The target is a YD repeat protein from Pseudomonadota.

Target sequence: MNDTEDYIENPPEEKNYDTSQDPENARYFVSYTGVKLPVRMINPLEPEALRNRNTFIVAYFDEQERLLGFKKMVYGEIEISHKYEYDTAGIVRRAEIFMDDDTTELFFDENGAPSAG

Starting minibinder: NLSEEEIKLWKKAGKKMLKEYGYNPKYTEVIFYIRKGKIDIDDYDLSKDDKKYLKKDLDEYIEKMEKILKQ

Modelled complex:
Amino acid sequence: MNDTEDYIENPPEEKNYDTSQDPENARYFVSYTGVKLPVRMINPLEPEALRNRNTFIVAYFDEQERLLGFKKMVYGEIEISHKYEYDTAGIVRRAEIFMDDDTTELFFDENGAPSAG
Amino acid sequence: NLSEEEIKLWKKAGKKMLKEYGYNPKYTEVIFYIRKGKIDIDDYDLSKDDKKYLKKDLDEYIEKMEKILKQ
């Protein structure tokens, strides 16, 4: 007998993430990866898949498909968030990193190396 | 299980890795286990993408992490 996986019912009428409030440039992902900034979004999700997840990423892209930033959502709260600013050559020059209720501002030179700003 | 002291050290090192080098602190825990001789990176429960990126920069990450942990 094949044990058909019982699909988990949606949580009882509690809040599902409402993607209709997101800007048009928003996309959704399972995770991110990378040692250096900017990180890379991986495992894309369709908006419909978010209703079965307590953890997911909302990421924002510019018209050149560069990552402007993301929010990692965990049970409705932002656990981690990144924001990036690029120069005209596409190098990240400033990053703003939120984690552990703290925000860190980083600056990089035209070679992508950390700088004072 | 990490002790309270190890958890505190892990969090402090992760913040310093980000602040001083712009390195994603996602990897500081795995570096502790590698340094303690408890695991190889290939045995740790990381995604394929994480292993790829971490292996690429692993020696540099360990060198900087060791500098932070000795301060």
């Amino acid at each position: 007998m094949n044990d058909t996986e019982d699909y988990i019912e949606n949580p009882p009428e509690e809040k599902n993430y409402d993607t209709s409030q997101d800007p048009e440039n928003a996309r959704y992902f399972v995770s991110y990866t990378g040692v250096k900034l900017p990180v890379r979004m991986i495992n894309p999700l369709e908006p419909e898949a978010l209703r079965n997840r307590n953890t997911f990423i909302v990421a924002y892209f510019d018209e050149q498909e560069r990552l402007l930033g993301f929010k990692k959502m965990v049970y409705g709260e932002i656990e981690i968030s990144h924001k990036y600013e690029y120069d005209t050559a596409g190098i990240v020059r400033r990053a703003e990193i939120f984690m552990d209720d703290d925000t860190t501002e980083l600056f990089f030179d035209e070679n992508g190396a950390p700088s004072a700003g | 299980n990490l002790s309270e002291e190890e958890i505190k050290l892990w969090k402090k090192a992760g913040k310093k890795m980000l602040k001083e080098y712009g390195y994603n602190p996602k990897y500081t825990e795995v570096i502790f286990y590698i340094r303690k001789g408890k695991i190889d990176i290939d045995d740790y429960d990381l995604s394929k993408d994480d292993k790829k990126y971490l292996k690429k920069d692993l020696d540099e990450y360990i060198e900087k992490m060791e500098k932070i942990l000795k301060q």

All structures and binding outcomes described here are computed predictions, not measurements.

## Variant 1: L18F, D57Q

With L18F and D57Q, the binder is predicted to bind far worse than the starting design, which remains the reference. Leu18, in the binder's first helix, rests against target Ile97 and Leu106, while Asp57, in its third, touches target Val35. Phenylalanine may be too bulky here, but the variant cannot be placed reliably and neither mutation is isolated.

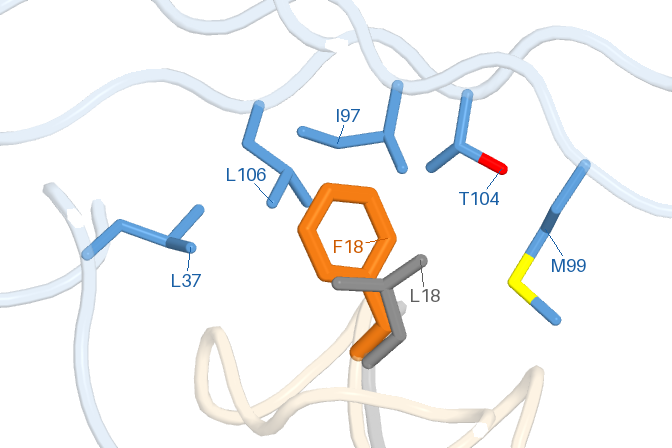
L18F overlaid on the reference pose, with the old side chain gray, the new one orange, and target Leu37, Ile97, Met99, Thr104 and Leu106 blue. Throughout, dashed lines are the polar contacts of just the one model drawn; the text goes by what most predictions agree on, which may be fewer bonds.

## Variant 2: I31V

I31V has a positive predicted effect and becomes the reference. It trims one carbon from a side chain in the second helix. Neither residue keeps a steady target contact, so the contacts do not explain the gain.

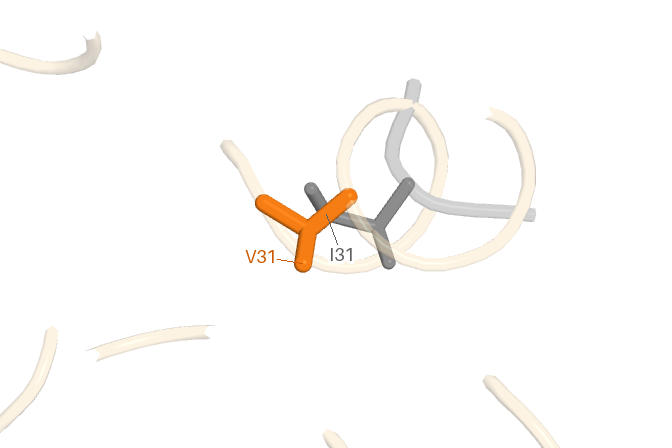
I31V, with no target residue near enough to draw.

## Variant 3: W10Y, E20K, I68V

Adding W10Y, E20K and I68V gives higher predicted affinity, and all three are kept. Binder positions 10 and 68 make no lasting target contact, while position 20 only grazes target Pro114 with either charge. The source of the benefit is unclear.

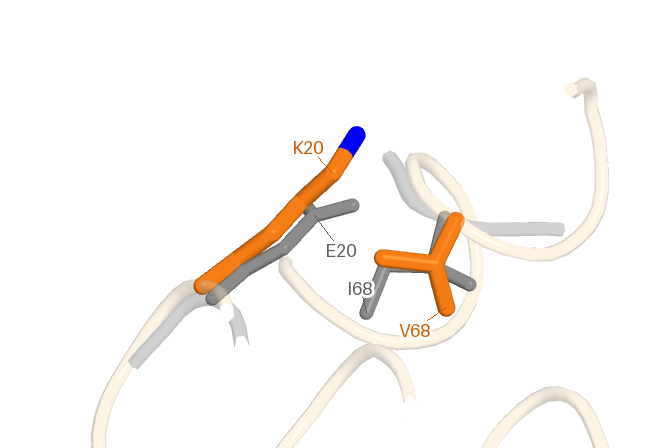
E20K and I68V, with no target residue within drawing range.

## Variant 4: F32Y

F32Y underperforms the reference in silico and is dropped. It adds a hydroxyl to a ring in the second helix, but neither ring steadily touches the target, leaving the loss unexplained.

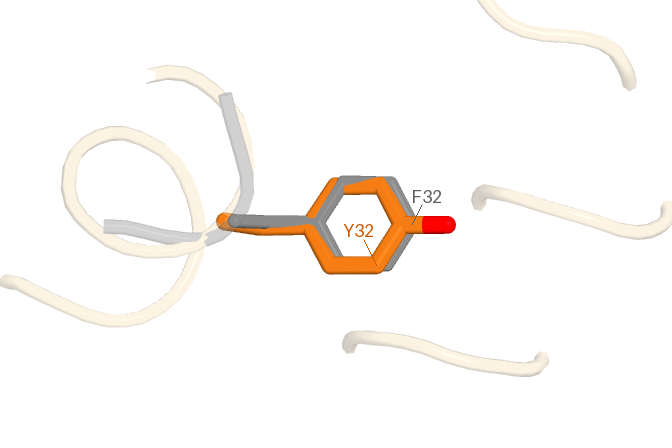
F32Y, with no target residue close enough to show.

## Variant 5: E60R

E60R makes the modelled interaction much weaker and is discarded. Binder Glu60, in the third helix, forms a salt bridge with target Lys36. Arginine would bring two positive charges together, a plausible cause, although there is no dependable pose to inspect.

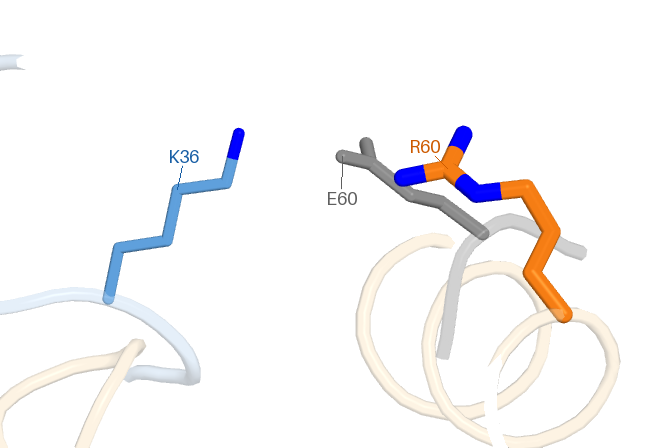
E60R overlaid on the reference pose beside target Lys36.

## Variant 6: L18A, Y53N

Predicted affinity is far lower with L18A and Y53N, so the reference stands. Binder Leu18 nestles against target Ile97, Thr104 and Leu106, whereas alanine scarcely reaches Leu106. In the third helix, binder Tyr53 lies against target Thr33, Gly34 and Arg40 and hydrogen-bonds to that arginine; asparagine keeps none of this. The binder shifts, probably because one or both smaller side chains give it less support.

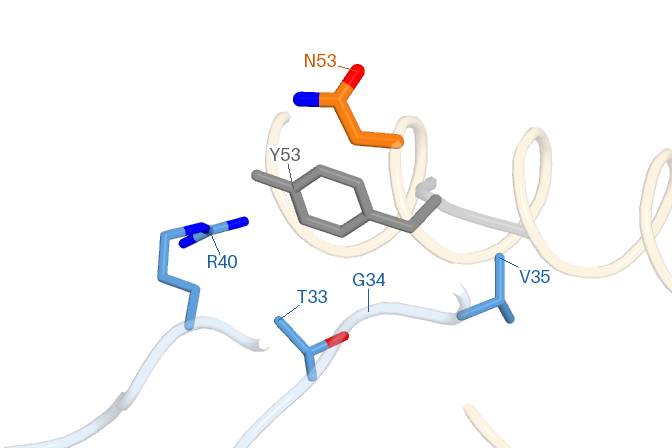
Y53N with target Thr33, Gly34, Val35 and Arg40.

## Variant 7: N24Y, D50T, L54W

Together, N24Y, D50T and L54W have a strongly negative predicted effect and are dropped. Asn24, in the loop after the binder's first helix, hydrogen-bonds to the target backbone at Gly34 and Val35. In the third helix, binder Asp50 bonds to target Thr33, and binder Leu54 touches target Val35. No reliable pose emerges; larger rings or disrupted hydrogen bonds could be responsible.

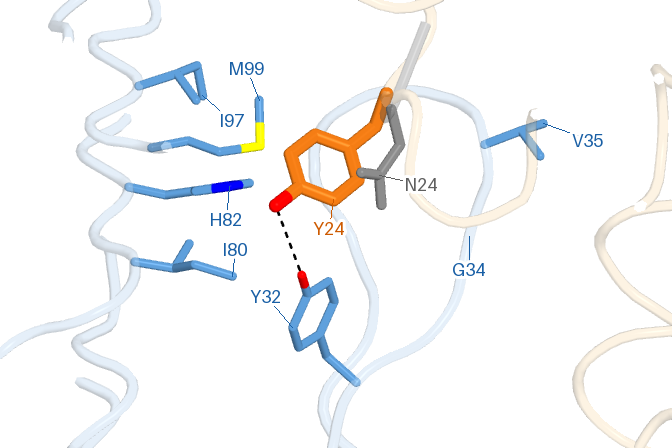
N24Y with target residues including Tyr32, Gly34 and Val35.

## Variant 8: P25L

P25L is predicted to bind much worse and is not kept. Pro25, at the start of the binder's second helix, sits against target Met99. Leucine meets target Val35 instead, the binder moves, and its Lys26 and Tyr27 lose hydrogen bonds to target Tyr32 and Thr33, respectively. Proline's rigid ring may hold this corner in a shape that fits the target.

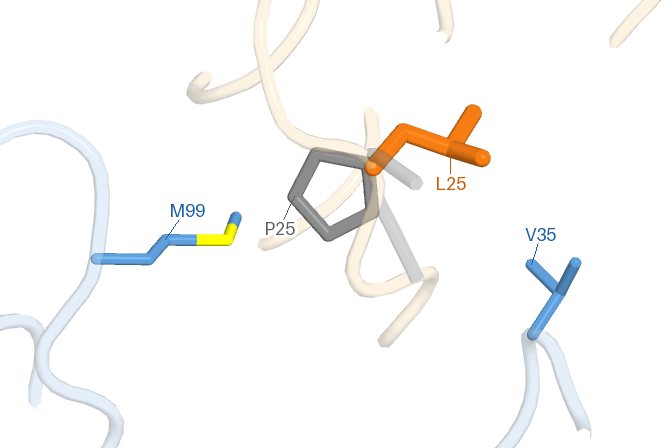
P25L with target Val35 and Met99.

## Variant 9: Y23A, D57E

The modelled interaction gets far weaker with Y23A and D57E, and both are discarded. Tyr23 in the binder's loop covers target Val35 and Lys36, and binder Asp57 touches the same valine. Losing the aromatic ring plausibly removes useful packing, but the variant has no trustworthy pose, and the longer acid may contribute.

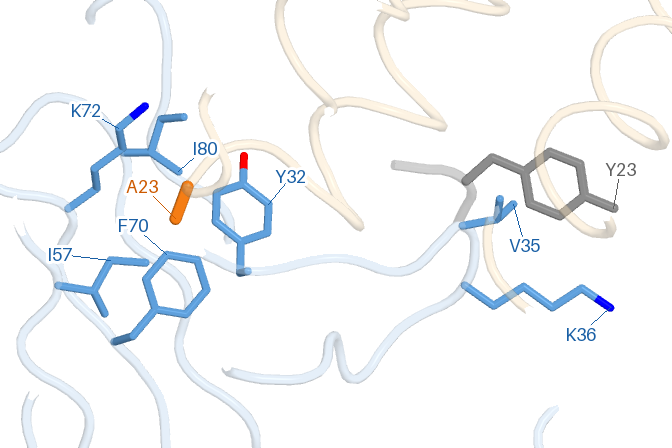
Y23A overlaid on the reference pose, with target residues including Val35 and Lys36.

## Variant 10: Y33L, D57N, K70N

The combination of Y33L, D57N and K70N outperforms the reference in silico and replaces it. Neutral Asn57 gives up the aspartate's contact with target Val35, and binder positions 33 and 70 have no steady target partner before or after.

Elsewhere, binder Leu18 and Asn24 now reach target Leu37, and binder Gly22 makes a backbone hydrogen bond with it, while several contacts with target Thr33 disappear. Engaging Leu37 may explain the gain, but no single mutation can take credit.

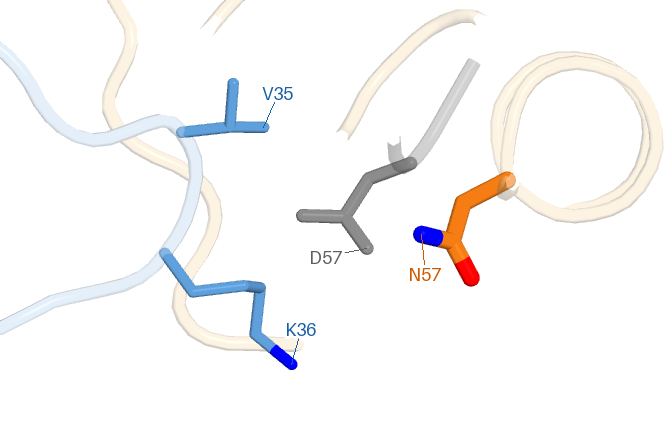
D57N with target Val35 and Lys36.

## Variant 11: Y27R, K36E

Predicted affinity is higher with Y27R and K36E, making this the new reference. In the second helix, binder Tyr27 touches target Gly34 and Val35 and bonds to the Gly34 backbone. Arginine keeps the valine contact and hydrogen-bonds to target Thr33 instead. The binder's own position 36 has no steady target contact either way.

Binder Lys11 also gains a salt bridge with target Asp100, while binder Lys26 lets go of target Tyr32. The new polar contacts may outweigh those lost, though the two mutations cannot be separated.

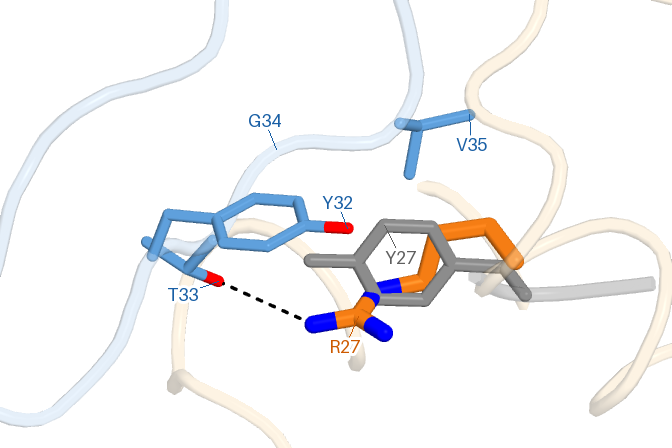
Y27R with target Tyr32, Thr33, Gly34 and Val35.

## Variant 12: L18R, K20L

L18R with K20L is predicted to bind far worse, and neither is kept. Binder Leu18 now sits among target Leu37, Ile97, Thr104 and Leu106, whereas binder Lys20 only brushes target Pro114. A charge in that largely hydrophobic patch seems the likelier problem, though the variant has no credible pose.

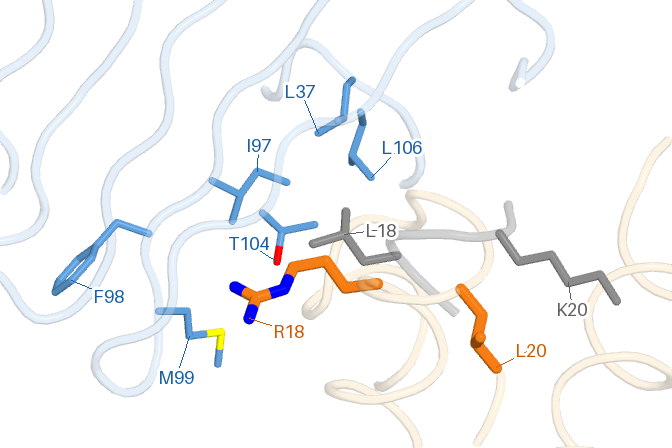
L18R and K20L with target residues including Leu37, Ile97 and Leu106.

## Variant 13: K15L

The predicted effect of K15L is strongly negative, so lysine stays. From the first helix, binder Lys15 forms a salt bridge with target Asp102. Leucine trades this for contact with target Met99, and the bridge from binder Lys11 to target Asp100 also goes. Binder Lys19 picks up Asp102, apparently without compensating, which suggests that the placement of positive charge matters.

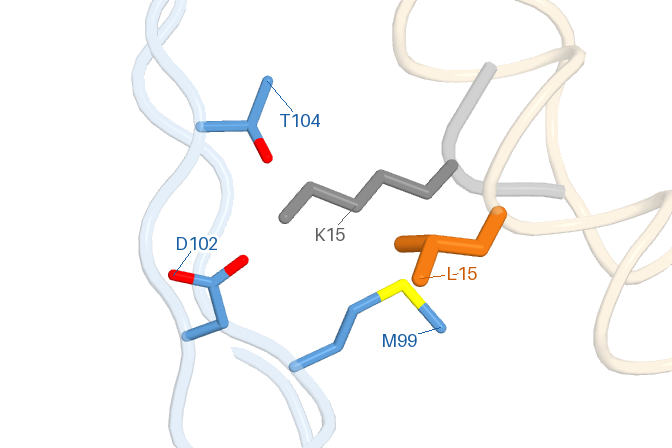
K15L with target Met99, Asp102 and Thr104.

## Variant 14: K15R, L18V, D50L

Combining K15R, L18V and D50L sharply lowers predicted affinity, and the reference is unchanged. Arginine retains the charge that pairs with target Asp102 but alters its geometry, and valine has less reach toward the hydrophobic patch. Leucine's side chain cannot reproduce binder Asp50's hydrogen bonds to target Thr33 and the backbone of Gly34 and Val35. With no reliable pose, any of these could be at fault.

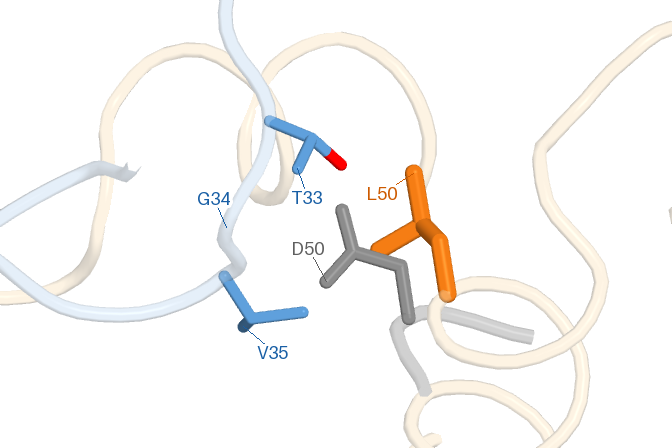
D50L overlaid on the reference pose beside target Thr33, Gly34 and Val35.

## Variant 15: K20R, Y53K

K20R plus Y53K underperforms by a wide margin in silico and is dropped. Binder Lys20 hardly meets target Pro114, while binder Tyr53 leans on target Val35. Replacing that ring with a charged chain looks more disruptive than exchanging two basic residues, but the variant's placement is too uncertain to tell.

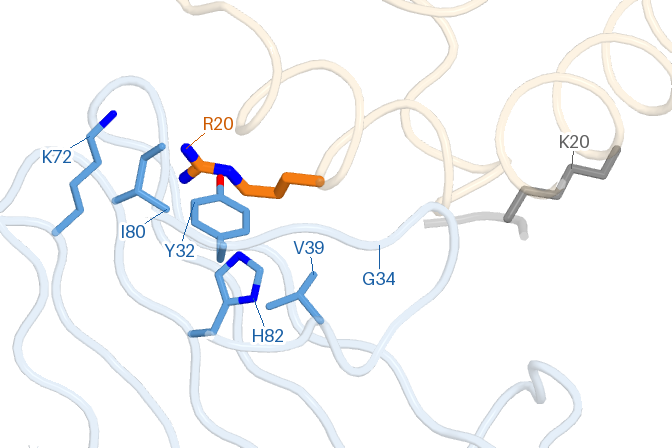
K20R overlaid on the reference pose, with target residues including Tyr32, Gly34 and Val39.

## Variant 16: I34L

I34L leaves predicted affinity about the same, so the reference keeps isoleucine. Neither isomer at this second-helix position holds a target contact. Elsewhere, some packing is exchanged: binder Tyr61 gains contact with target Val35, for example, while binder Asn24 loses packing there.

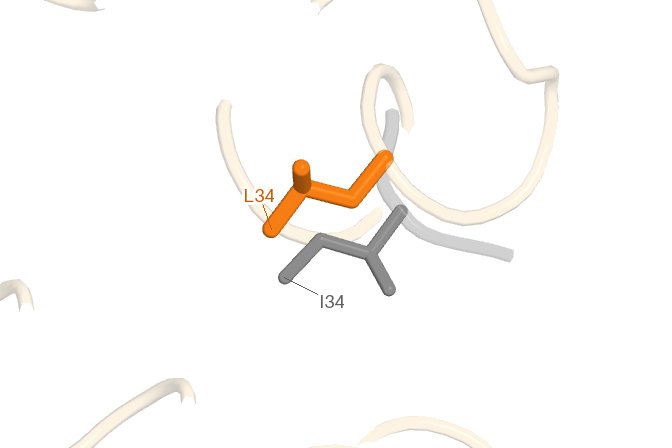
I34L, with no target residue near enough to appear.

## Variant 17: L18Y, R27Y

With L18Y and R27Y, the modelled interaction gets much weaker, and both are discarded. No dependable pose remains. R27Y removes the arginine that bonds to target Thr33, but restores a residue that earlier references tolerated. Suspicion therefore falls more on L18Y, whose large, polar-tipped ring may not fit among target Leu37, Ile97 and Leu106.

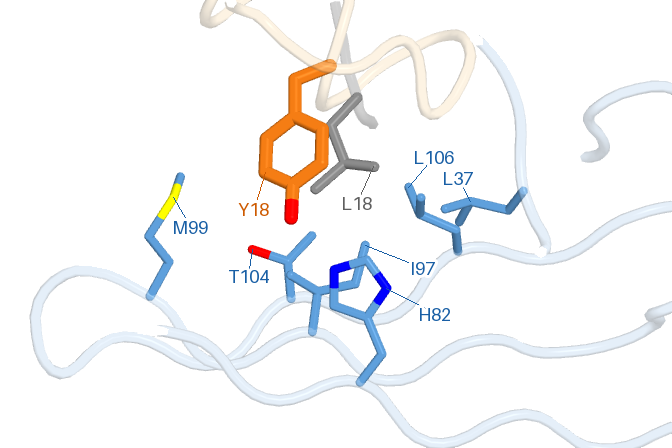
L18Y with target residues including Leu37, Ile97, Thr104 and Leu106.

## What this target wants

The best design is variant 11, which is predicted to bind far better than the start. It carries W10Y, E20K, Y27R, I31V, Y33L, K36E, D57N, I68V and K70N.

Final sequence: NLSEEEIKLYKKAGKKMLKKYGYNPKRTEVVFLIREGKIDIDDYDLSKDDKKYLKKNLDEYIEKMEKVLNQ

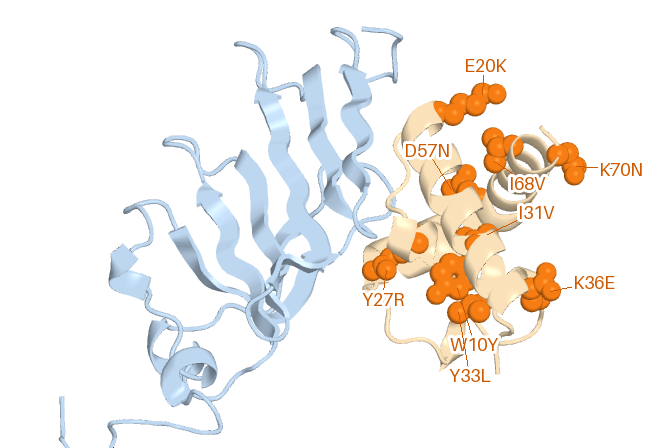
The final complex, with the target pale blue, the binder pale orange and the mutated side chains as orange spheres.

On the binder's first helix, the predictions favor leucine at position 18, facing target Leu37, Ile97, Thr104 and Leu106. Every variant with a smaller, aromatic or charged replacement fares far worse, though each also carries other mutations. Nearby, lysines at binder positions 11 and 15 pair with target Asp100 and Asp102, with the most direct evidence for Lys15.

Along the target's Thr33 to Leu37 stretch, the predictions favor hydrogen bonds combined with close packing. Binder Gly22, Asn24 and Asp50 bond to its backbone, and binder Arg27 and Ser47 bond to its Thr33. The binder's Tyr23, Tyr53 and Leu54 supply aromatic and aliphatic surface around target Val35, while its rigid Pro25 meets target Met99.

The predictions argue against leucine at binder positions 15 and 25, tyrosine at 32 and arginine at 60. Less directly, they discourage removing the rings at 23 and 53 or the small hydrogen-bonding side chains at 24 and 50. Most retained mutations make no steady target contact, so the favored approach is to preserve these anchors and vary the positions around them.